The starting design was a helical minibinder of 72 residues, set against a [ribosomal protein bS18]-alanine N-acetyltransferase from Maricaulis sp.

Target sequence: MIAEEVTAQSAERMAALHAKCFDQPWPASEFASLLSMPSTLAFAIQQDARHLALVLVRIAADEAEILTIGVDPDFRGKRLGLAVLDRAERAVSESGAISMFLEVNQHNDPARALYTRAGYSEIGRRPRYYRGRDDALIFRKSLLERGQTGA

Starting binder: SKEEYELARRLAVSRALKMIVAYQNGRFSPKLAKATKEEYQRALQLYEKFVAGTATRADLAELQEIVDKYGD

A model of the two together, with the target as the first chain:
Amino acid sequence: MIAEEVTAQSAERMAALHAKCFDQPWPASEFASLLSMPSTLAFAIQQDARHLALVLVRIAADEAEILTIGVDPDFRGKRLGLAVLDRAERAVSESGAISMFLEVNQHNDPARALYTRAGYSEIGRRPRYYRGRDDALIFRKSLLERGQTGA
Amino acid sequence: SKEEYELARRLAVSRALKMIVAYQNGRFSPKLAKATKEEYQRALQLYEKFVAGTATRADLAELQEIVDKYGD
């Protein structure tokens, strides 16, 4: 299964997957609004007209941020999260981003494990960010794979 | 420091995007409900400067003020 760029035309499929992944899911209109903003991109792995994995990113100058990432709970353990994340990282790097950032609830163990496996490092925290209780962890990955000069 | 500035910028831009999209969708927290259309439009203009890489430190300070009042 291959991660491909998807557009606001798929906003209902995005919302359907997001509702499987989050207690406070985003509606289709929020996905459409995000994708109407400059330099916001979405990538998905699709099967049978539905999303199995989804990532949204935005680019601002040389930095990118993961806005949301989700994997269908019935399809966990198949590396789909790594696949959409890798596709998004390649896309933002091709657009000039040198760093990718994200925020994750400190208790979101599956997402933290995914990001650690993908080479992200914790660089900070926002205390009690989520509903005044849970910390947001800030993770970063360098996208400077081209730090090796072409030989 | 450069790292502190870059973190502040990233967080303000992230909060601004969330606030702008919430406003566009009529999803008004008690704070956001107090924002004027003009303040919303200003936040969008500032966000676009950060996307383009043309924003200044003064732009960051102004965006931070807006998102501190109306964000979250």

The binder's first helix lay across the target's strands and reached a helix bearing Glu30 and Leu34, while its second helix met the target's loop at Met37 and Pro38. All structures and binding effects were computed rather than measured, and may be mistaken. Each mutant was compared with the baseline, the best design up to that point. Throughout, replaced residues belong to the binder and their contact partners to the target.

## Mutant 1

Isoleucine 20 was changed to methionine, asparagine 25 to aspartate and arginine 27 to lysine. Ile20 had rested on Met37, Asn25 had hydrogen-bonded to Ser29 and Ser33, and Arg27 had paired with Glu30. Predicted binding was reduced. The salt bridge and the Ser29 bond disappeared, and Asp25 sat near Glu30, probably repelling it.

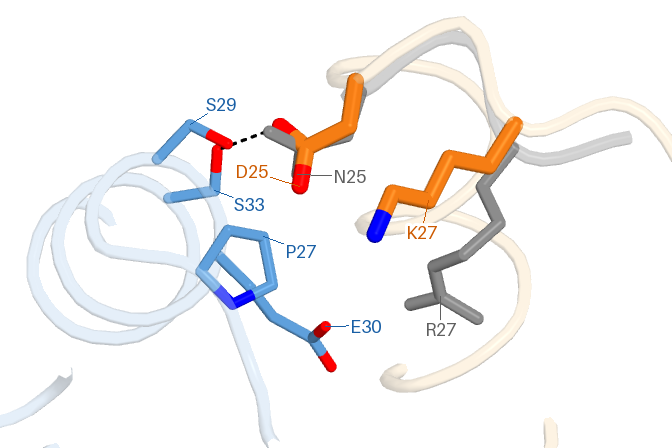
Asparagine 25 to aspartate and arginine 27 to lysine near target Ser29, Glu30 and Ser33, with old side chains gray, new ones orange and target residues blue. Each close-up shows one of several predicted models, with close polar atoms joined by dashes; some don't hold up in repeat predictions, and the text doesn't count them.

## Mutant 2

Arginine 9, salt-bridged to Glu63, became lysine; isoleucine 20, on Met37, became valine; and glutamate 48, grazing Pro38, became leucine. Predicted affinity fell sharply. Val20 and Leu48 both packed against the target, but Lys9 found no stable partner, perhaps lacking arginine's reach.

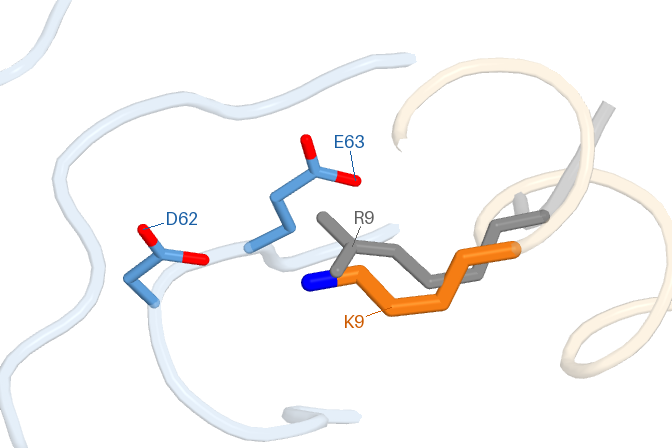
Arginine 9 to lysine, with target Asp62 and Glu63.

## Mutant 3

The replacements were glutamate 6 to valine, arginine 10 to phenylalanine and leucine 11 to methionine. Glu6 had lain near the like-charged Glu63, Arg10 against Phe101 and Leu11 against Arg126. Predicted binding improved, and all three were carried forward. Val6 met Phe101, Phe10 spread over Glu65, Phe101, Glu103 and Ile138, and Met11 added Ile138. The binder's Leu7, Arg15 and Lys18 also gained partners. Fuller nonpolar coverage of the strands was the likely benefit.

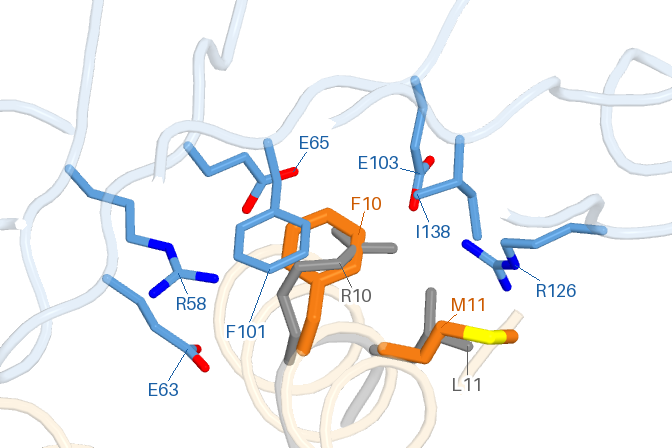
Arginine 10 to phenylalanine and leucine 11 to methionine, with target Phe101, Glu103, Arg126 and Ile138.

## Mutant 4

Phenylalanine 10, on the Phe101 patch, became tyrosine, phenylalanine 50 became lysine and valine 51 became tyrosine. The latter two had made backbone hydrogen bonds with Ala61, and Val51 had also touched Pro38. The mutant scored far below the baseline. No reliable complex was predicted, leaving no contacts to explain the loss.

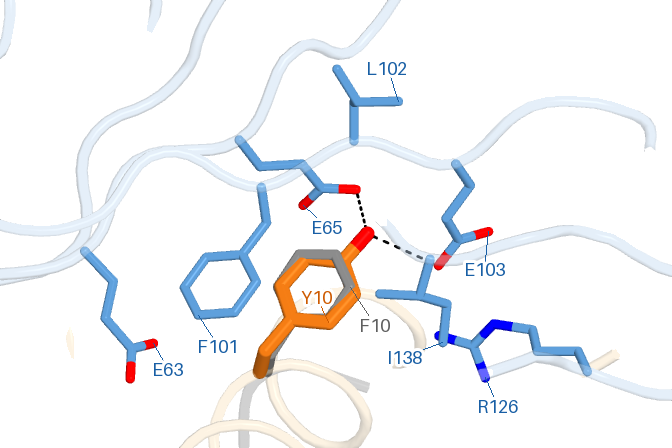
Phenylalanine 10 to tyrosine, with target Glu65, Phe101 and Glu103.

## Mutant 5

Leucine 7 was changed to valine, arginine 15 to leucine and lysine 18 to alanine. They had respectively touched Ile138, leaned on Arg126 and paired with Glu103. Predicted affinity fell. Leu15 stayed on Arg126, but Val7 shifted to Ile123 and Ala18 made no lasting contact. Losing the Ile138 packing or the salt bridge could have been responsible.

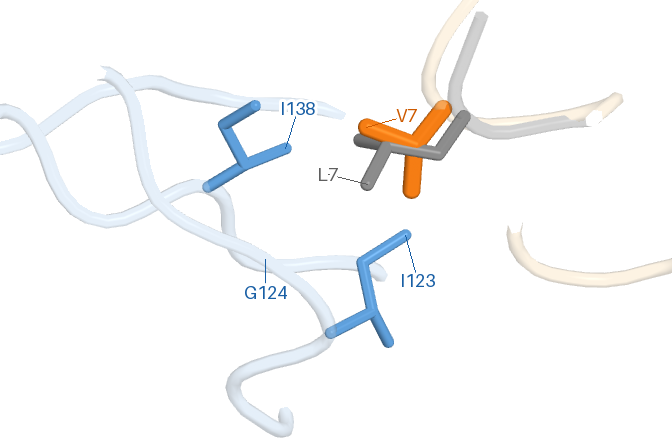
Leucine 7 to valine, with target Ile123 and Ile138.

## Mutant 6

Leucine 7, on Ile138, became isoleucine; glutamate 48, at the edge of Pro38, became tryptophan; and aspartate 72, with a backbone hydrogen bond to Arg126, became asparagine. The mutant scored below the baseline. Trp48 covered Met37 and Pro38, but Asn72 lost the bond and Ile7, like valine, moved to Ile123. Beta-branched side chains may fit poorly against Ile138.

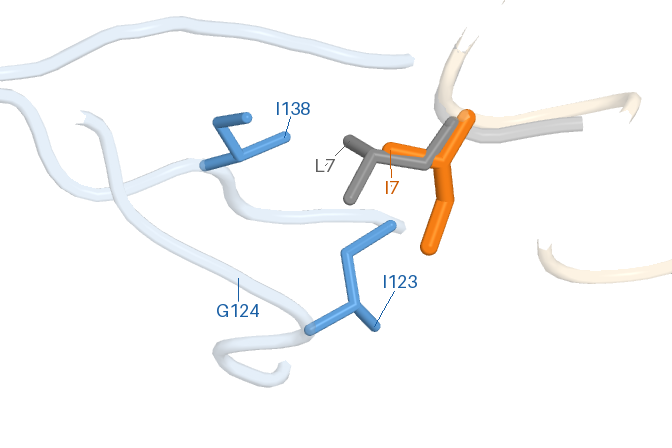
Leucine 7 to isoleucine, with target Ile123 and Ile138.

## Mutant 7

Glutamine 24 was changed to phenylalanine, and leucine 44 and aspartate 72 each to serine. Gln24 had brushed Ser33 and Met37, Leu44 had packed against Met37, and Asp72 had bonded to Arg126. Predicted binding was reduced. Ser72 met Tyr129, while Phe24 and Ser44 engaged nothing consistently. The binder's Ile20 also left Met37, suggesting that this methionine had lost useful cover.

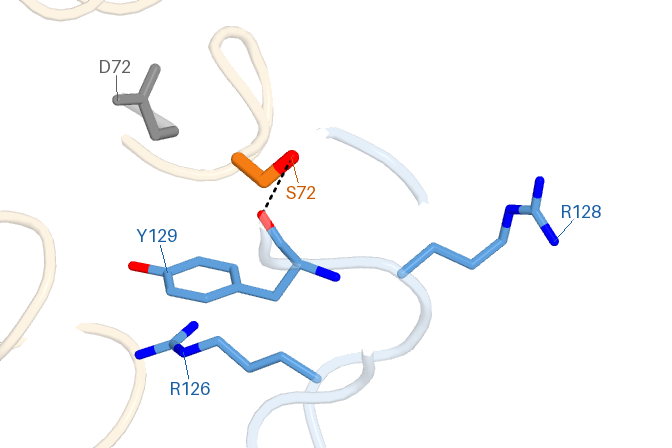
Aspartate 72 to serine, with target Arg126 and Tyr129.

## Mutant 8

Phenylalanine 10, on the strands, became tyrosine, while serine 29 became threonine and alanine 61 became arginine, both outside the interface. Predicted binding was essentially unchanged, and the baseline stayed. Tyr10 kept the ring's packing and added hydrogen bonds to Glu65 and Glu103, which may only have repaid the cost of burying a hydroxyl. Mutant 4's decline therefore probably arose at binder position 50 or 51.

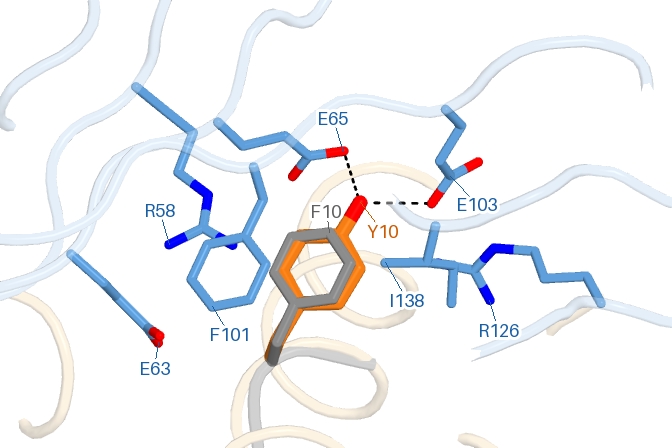
Phenylalanine 10 to tyrosine, with target Glu65, Phe101, Glu103 and Ile138.

## Mutant 9

Phenylalanine 10 to tyrosine recurred, with lysine 37 to proline and aspartate 72 to glutamine. Lys37 had no regular partner, whereas Asp72 had bonded to Arg126. The mutant scored about level with the baseline and was not adopted. Tyr10 behaved as before and Gln72 settled on Tyr129, so the terminal hydrogen bond appeared dispensable.

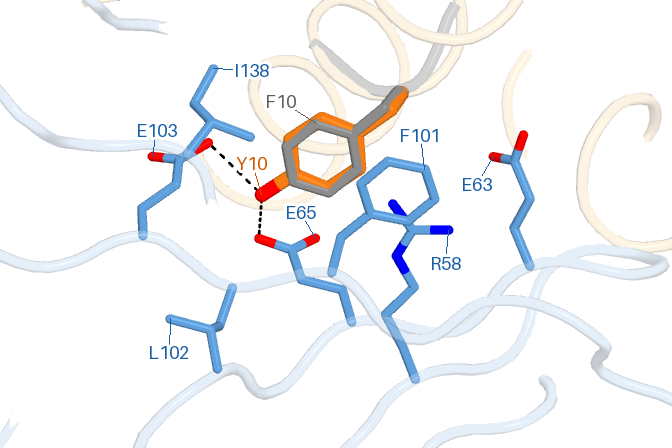
Phenylalanine 10 to tyrosine, beside target Glu65, Phe101 and Glu103.

## Mutant 10

Valine 13 was changed to tryptophan, leucine 17 to glutamine and isoleucine 20 to leucine. Val13 had touched Arg58, Ile20 had touched Met37, and Leu17 had nestled among Leu34, Met37, Arg58 and Leu67. Predicted affinity fell steeply. Trp13 reached several residues around Glu63, but Gln17 retained only Arg58 and Leu20 came away. A polar amide probably suited the largely hydrophobic pocket badly, though tryptophan's bulk may have contributed.

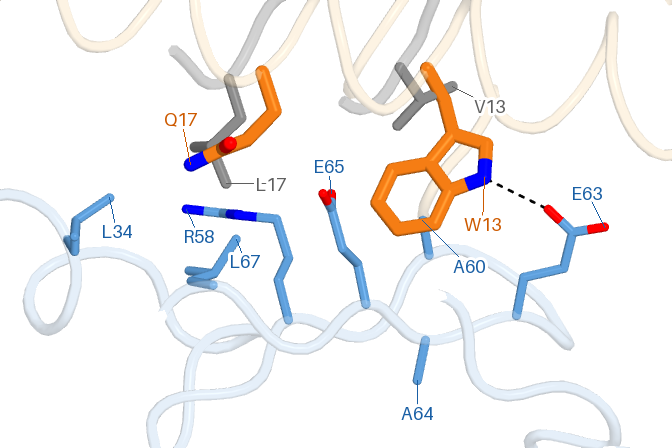
Valine 13 to tryptophan and leucine 17 to glutamine, with target Leu34, Arg58, Glu63 and Leu67.

## Mutant 11

Leucine 7, on Ile138, became tryptophan; leucine 17, in the Leu34 pocket, became alanine; and glutamate 48, skirting Pro38, became aspartate. Predicted binding was greatly reduced. The complex could not be modelled with confidence. Alanine may have left the pocket empty, or tryptophan may have crowded the strands.

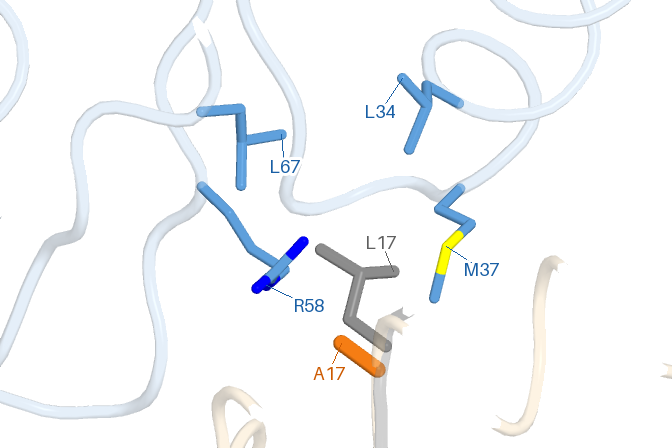
Leucine 17 to alanine, with target Leu34, Met37, Arg58 and Leu67.

## Mutant 12

Valine 6, on Phe101, reverted to glutamate, while glutamate 39 became isoleucine and alanine 61 became glutamate, both away from the target. Predicted affinity rose, making this mutant the baseline. Glu6 kept the Phe101 contact, hydrogen-bonded to Ser99 and paired with Arg140, interactions it had lacked in the starting design. These plausibly helped, although the other two replacements, still without contacts, could have acted through the binder's fold.

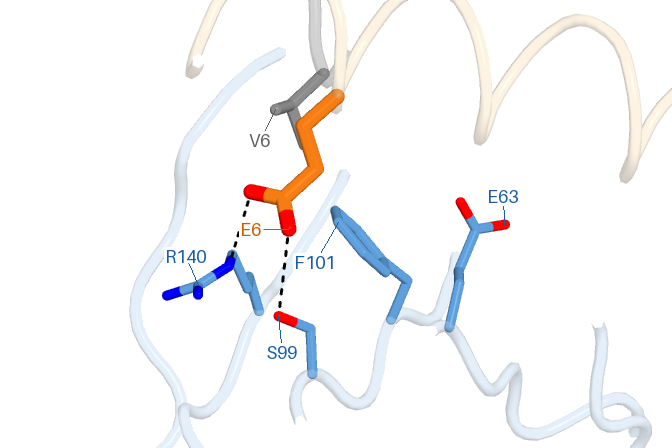
Valine 6 to glutamate, with target Ser99, Phe101 and Arg140.

## Mutant 13

The replacements were leucine 7 to alanine, phenylalanine 10 to histidine and leucine 44 to lysine. Leu7 and Phe10 had shared Ile138, and Leu44 had covered Met37. This mutant scored far below the baseline. His10 stayed on Glu65 and Phe101 and bonded to Glu103, but neither it nor Ala7 reached Ile138, and Lys44 left Met37. Weaker hydrophobic packing at both sites was the probable cause.

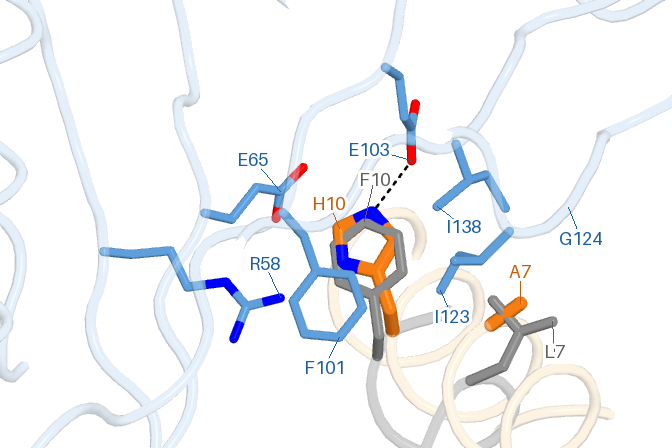
Phenylalanine 10 to histidine and leucine 7 to alanine, with target Phe101, Glu103 and Ile138.

## Mutant 14

Phenylalanine 10 became isoleucine, leucine 17 arginine and tyrosine 47 valine. They had occupied the Phe101 patch, the Leu34 pocket and the surface of Met37, respectively. Predicted affinity fell heavily. No dependable binding arrangement emerged. Arginine would have brought charge into a hydrophobic pocket beside Arg58, although the two smaller side chains could also have hurt.

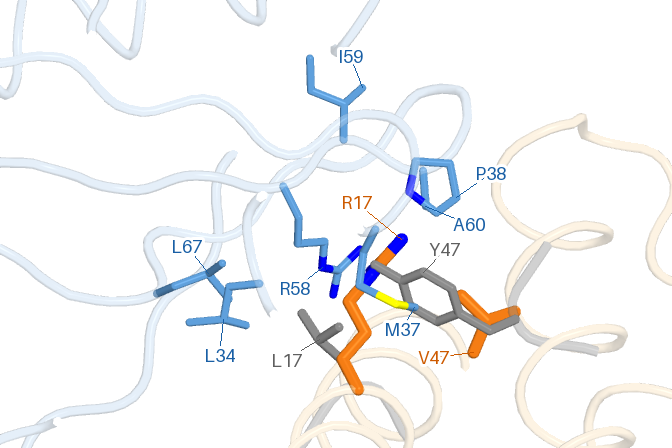
Leucine 17 to arginine and tyrosine 47 to valine, overlaid on the baseline's pose with target Leu34, Met37, Arg58 and Leu67.

## Mutant 15

Glutamate 6, linked to Ser99 and Arg140, became arginine; arginine 15, against Arg126, became methionine; and isoleucine 20, on Met37, became leucine. Predicted binding was about the same, so the baseline stood. Arg6 lost both polar links, Leu20 stayed on Met37, and Met15 packed against Arg126 and Tyr129. Relief of repulsion from Arg126 may have offset the loss at position 6.

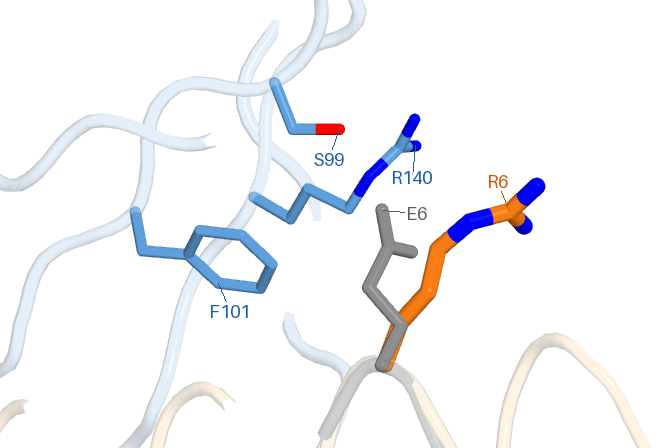
Glutamate 6 to arginine, with target Ser99, Phe101 and Arg140.

## Mutant 16

Glutamate 6 was changed to methionine, serine 14 to proline and arginine 15 to aspartate. Glu6 had paired with Arg140, Ser14 had hydrogen-bonded to Glu65, and Arg15 had flanked Arg126. Predicted binding was sharply reduced. Asp15 gained a salt bridge to Arg126, but Met6 kept only Phe101 and Pro14 lost the Glu65 bond. Proline probably also distorted the main binding helix.

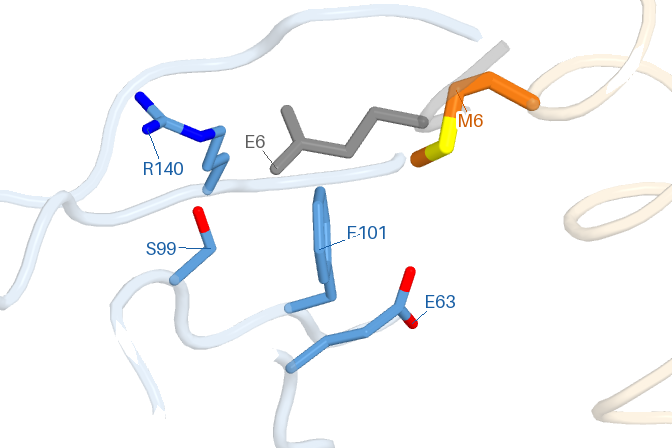
Glutamate 6 to methionine, with target Ser99, Phe101 and Arg140.

## Mutant 17

Arginine 9, paired with Asp62 and Glu63, became methionine; phenylalanine 10, on the strands, became tyrosine; and valine 51, at Pro38 and Ala61, became phenylalanine. Predicted affinity fell. Met9 formed no salt bridges, Phe51 lost the backbone bond to Ala61, and the binder's Leu44 and Tyr47 slipped off Met37. Since Tyr10 had been tolerated, the other two replacements were likelier causes.

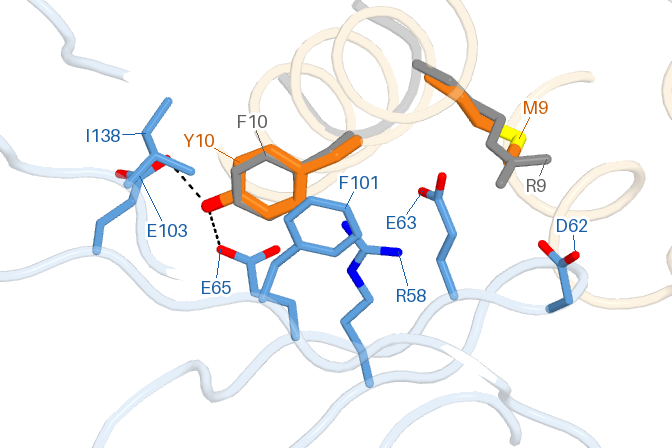
Phenylalanine 10 to tyrosine and arginine 9 to methionine, with target Asp62, Glu63, Glu65 and Phe101.

## Mutant 18

Arginine 27 was changed to tyrosine, glutamate 48 to arginine and phenylalanine 50 to leucine. Arg27 had paired with Glu30, Glu48 had grazed Pro38, and Phe50 had by now only brushed Ala60 and Ala61. The mutant scored below the baseline. All three new side chains made only glancing contacts, and, as in mutant 1, the missing Glu30 salt bridge was a plausible cause.

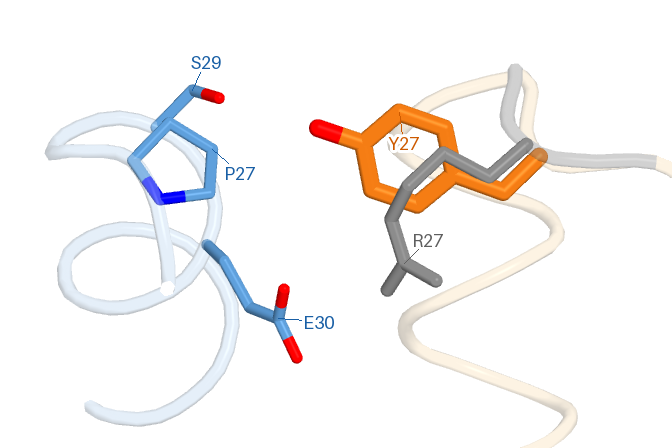
Arginine 27 to tyrosine, with target Pro27, Ser29 and Glu30.

## The final design and the target's preferences

Mutant 12 was the best design overall, with a confidently modelled interface and predicted binding far above that of the start. It differed from the start at Phe10, Met11, Ile39 and Glu61.

Final binder: SKEEYELARFMAVSRALKMIVAYQNGRFSPKLAKATKEIYQRALQLYEKFVAGTATRADLEELQEIVDKYGD

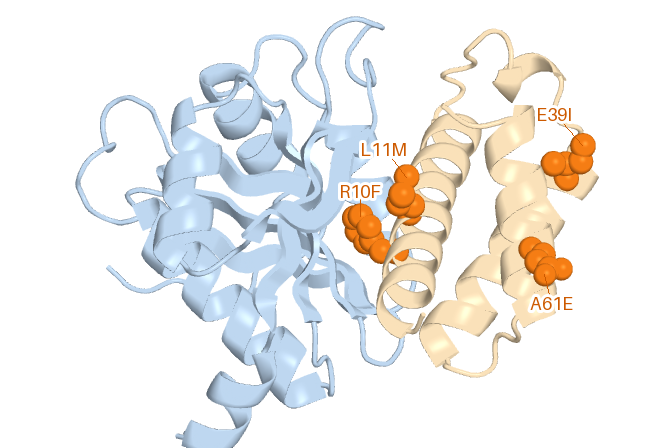
The final complex, with the target pale blue, the binder pale orange and side chains that differ from the start as orange spheres.

Because replacements came in groups, the role of each position remained an inference. The predictions favored an unbroken first helix with two hydrophobic anchors: phenylalanine or tyrosine at binder position 10, over the target's Phe101 and Ile138, and leucine at 17, among its Leu34, Met37 and Leu67. The binder's Leu7 and Met11 extended the first patch, while its Ile20, Leu44 and Tyr47 covered Met37 and its compact Val51 met Pro38.

Around this core, the predictions favored arginines at binder positions 9 and 27, facing the target's Asp62 and Glu63 and its Glu30 respectively, with Lys18 facing Glu103 and a neutral Asn25 beside Ser29 and Ser33. Glutamate at 6 suited the target's Arg140 but was not essential. The choices to avoid, on these predictions, were small, polar or charged residues at 17, histidine or isoleucine at 10, loss of leucine at 7 or 44, bulky aromatics at 51, and proline within the first helix.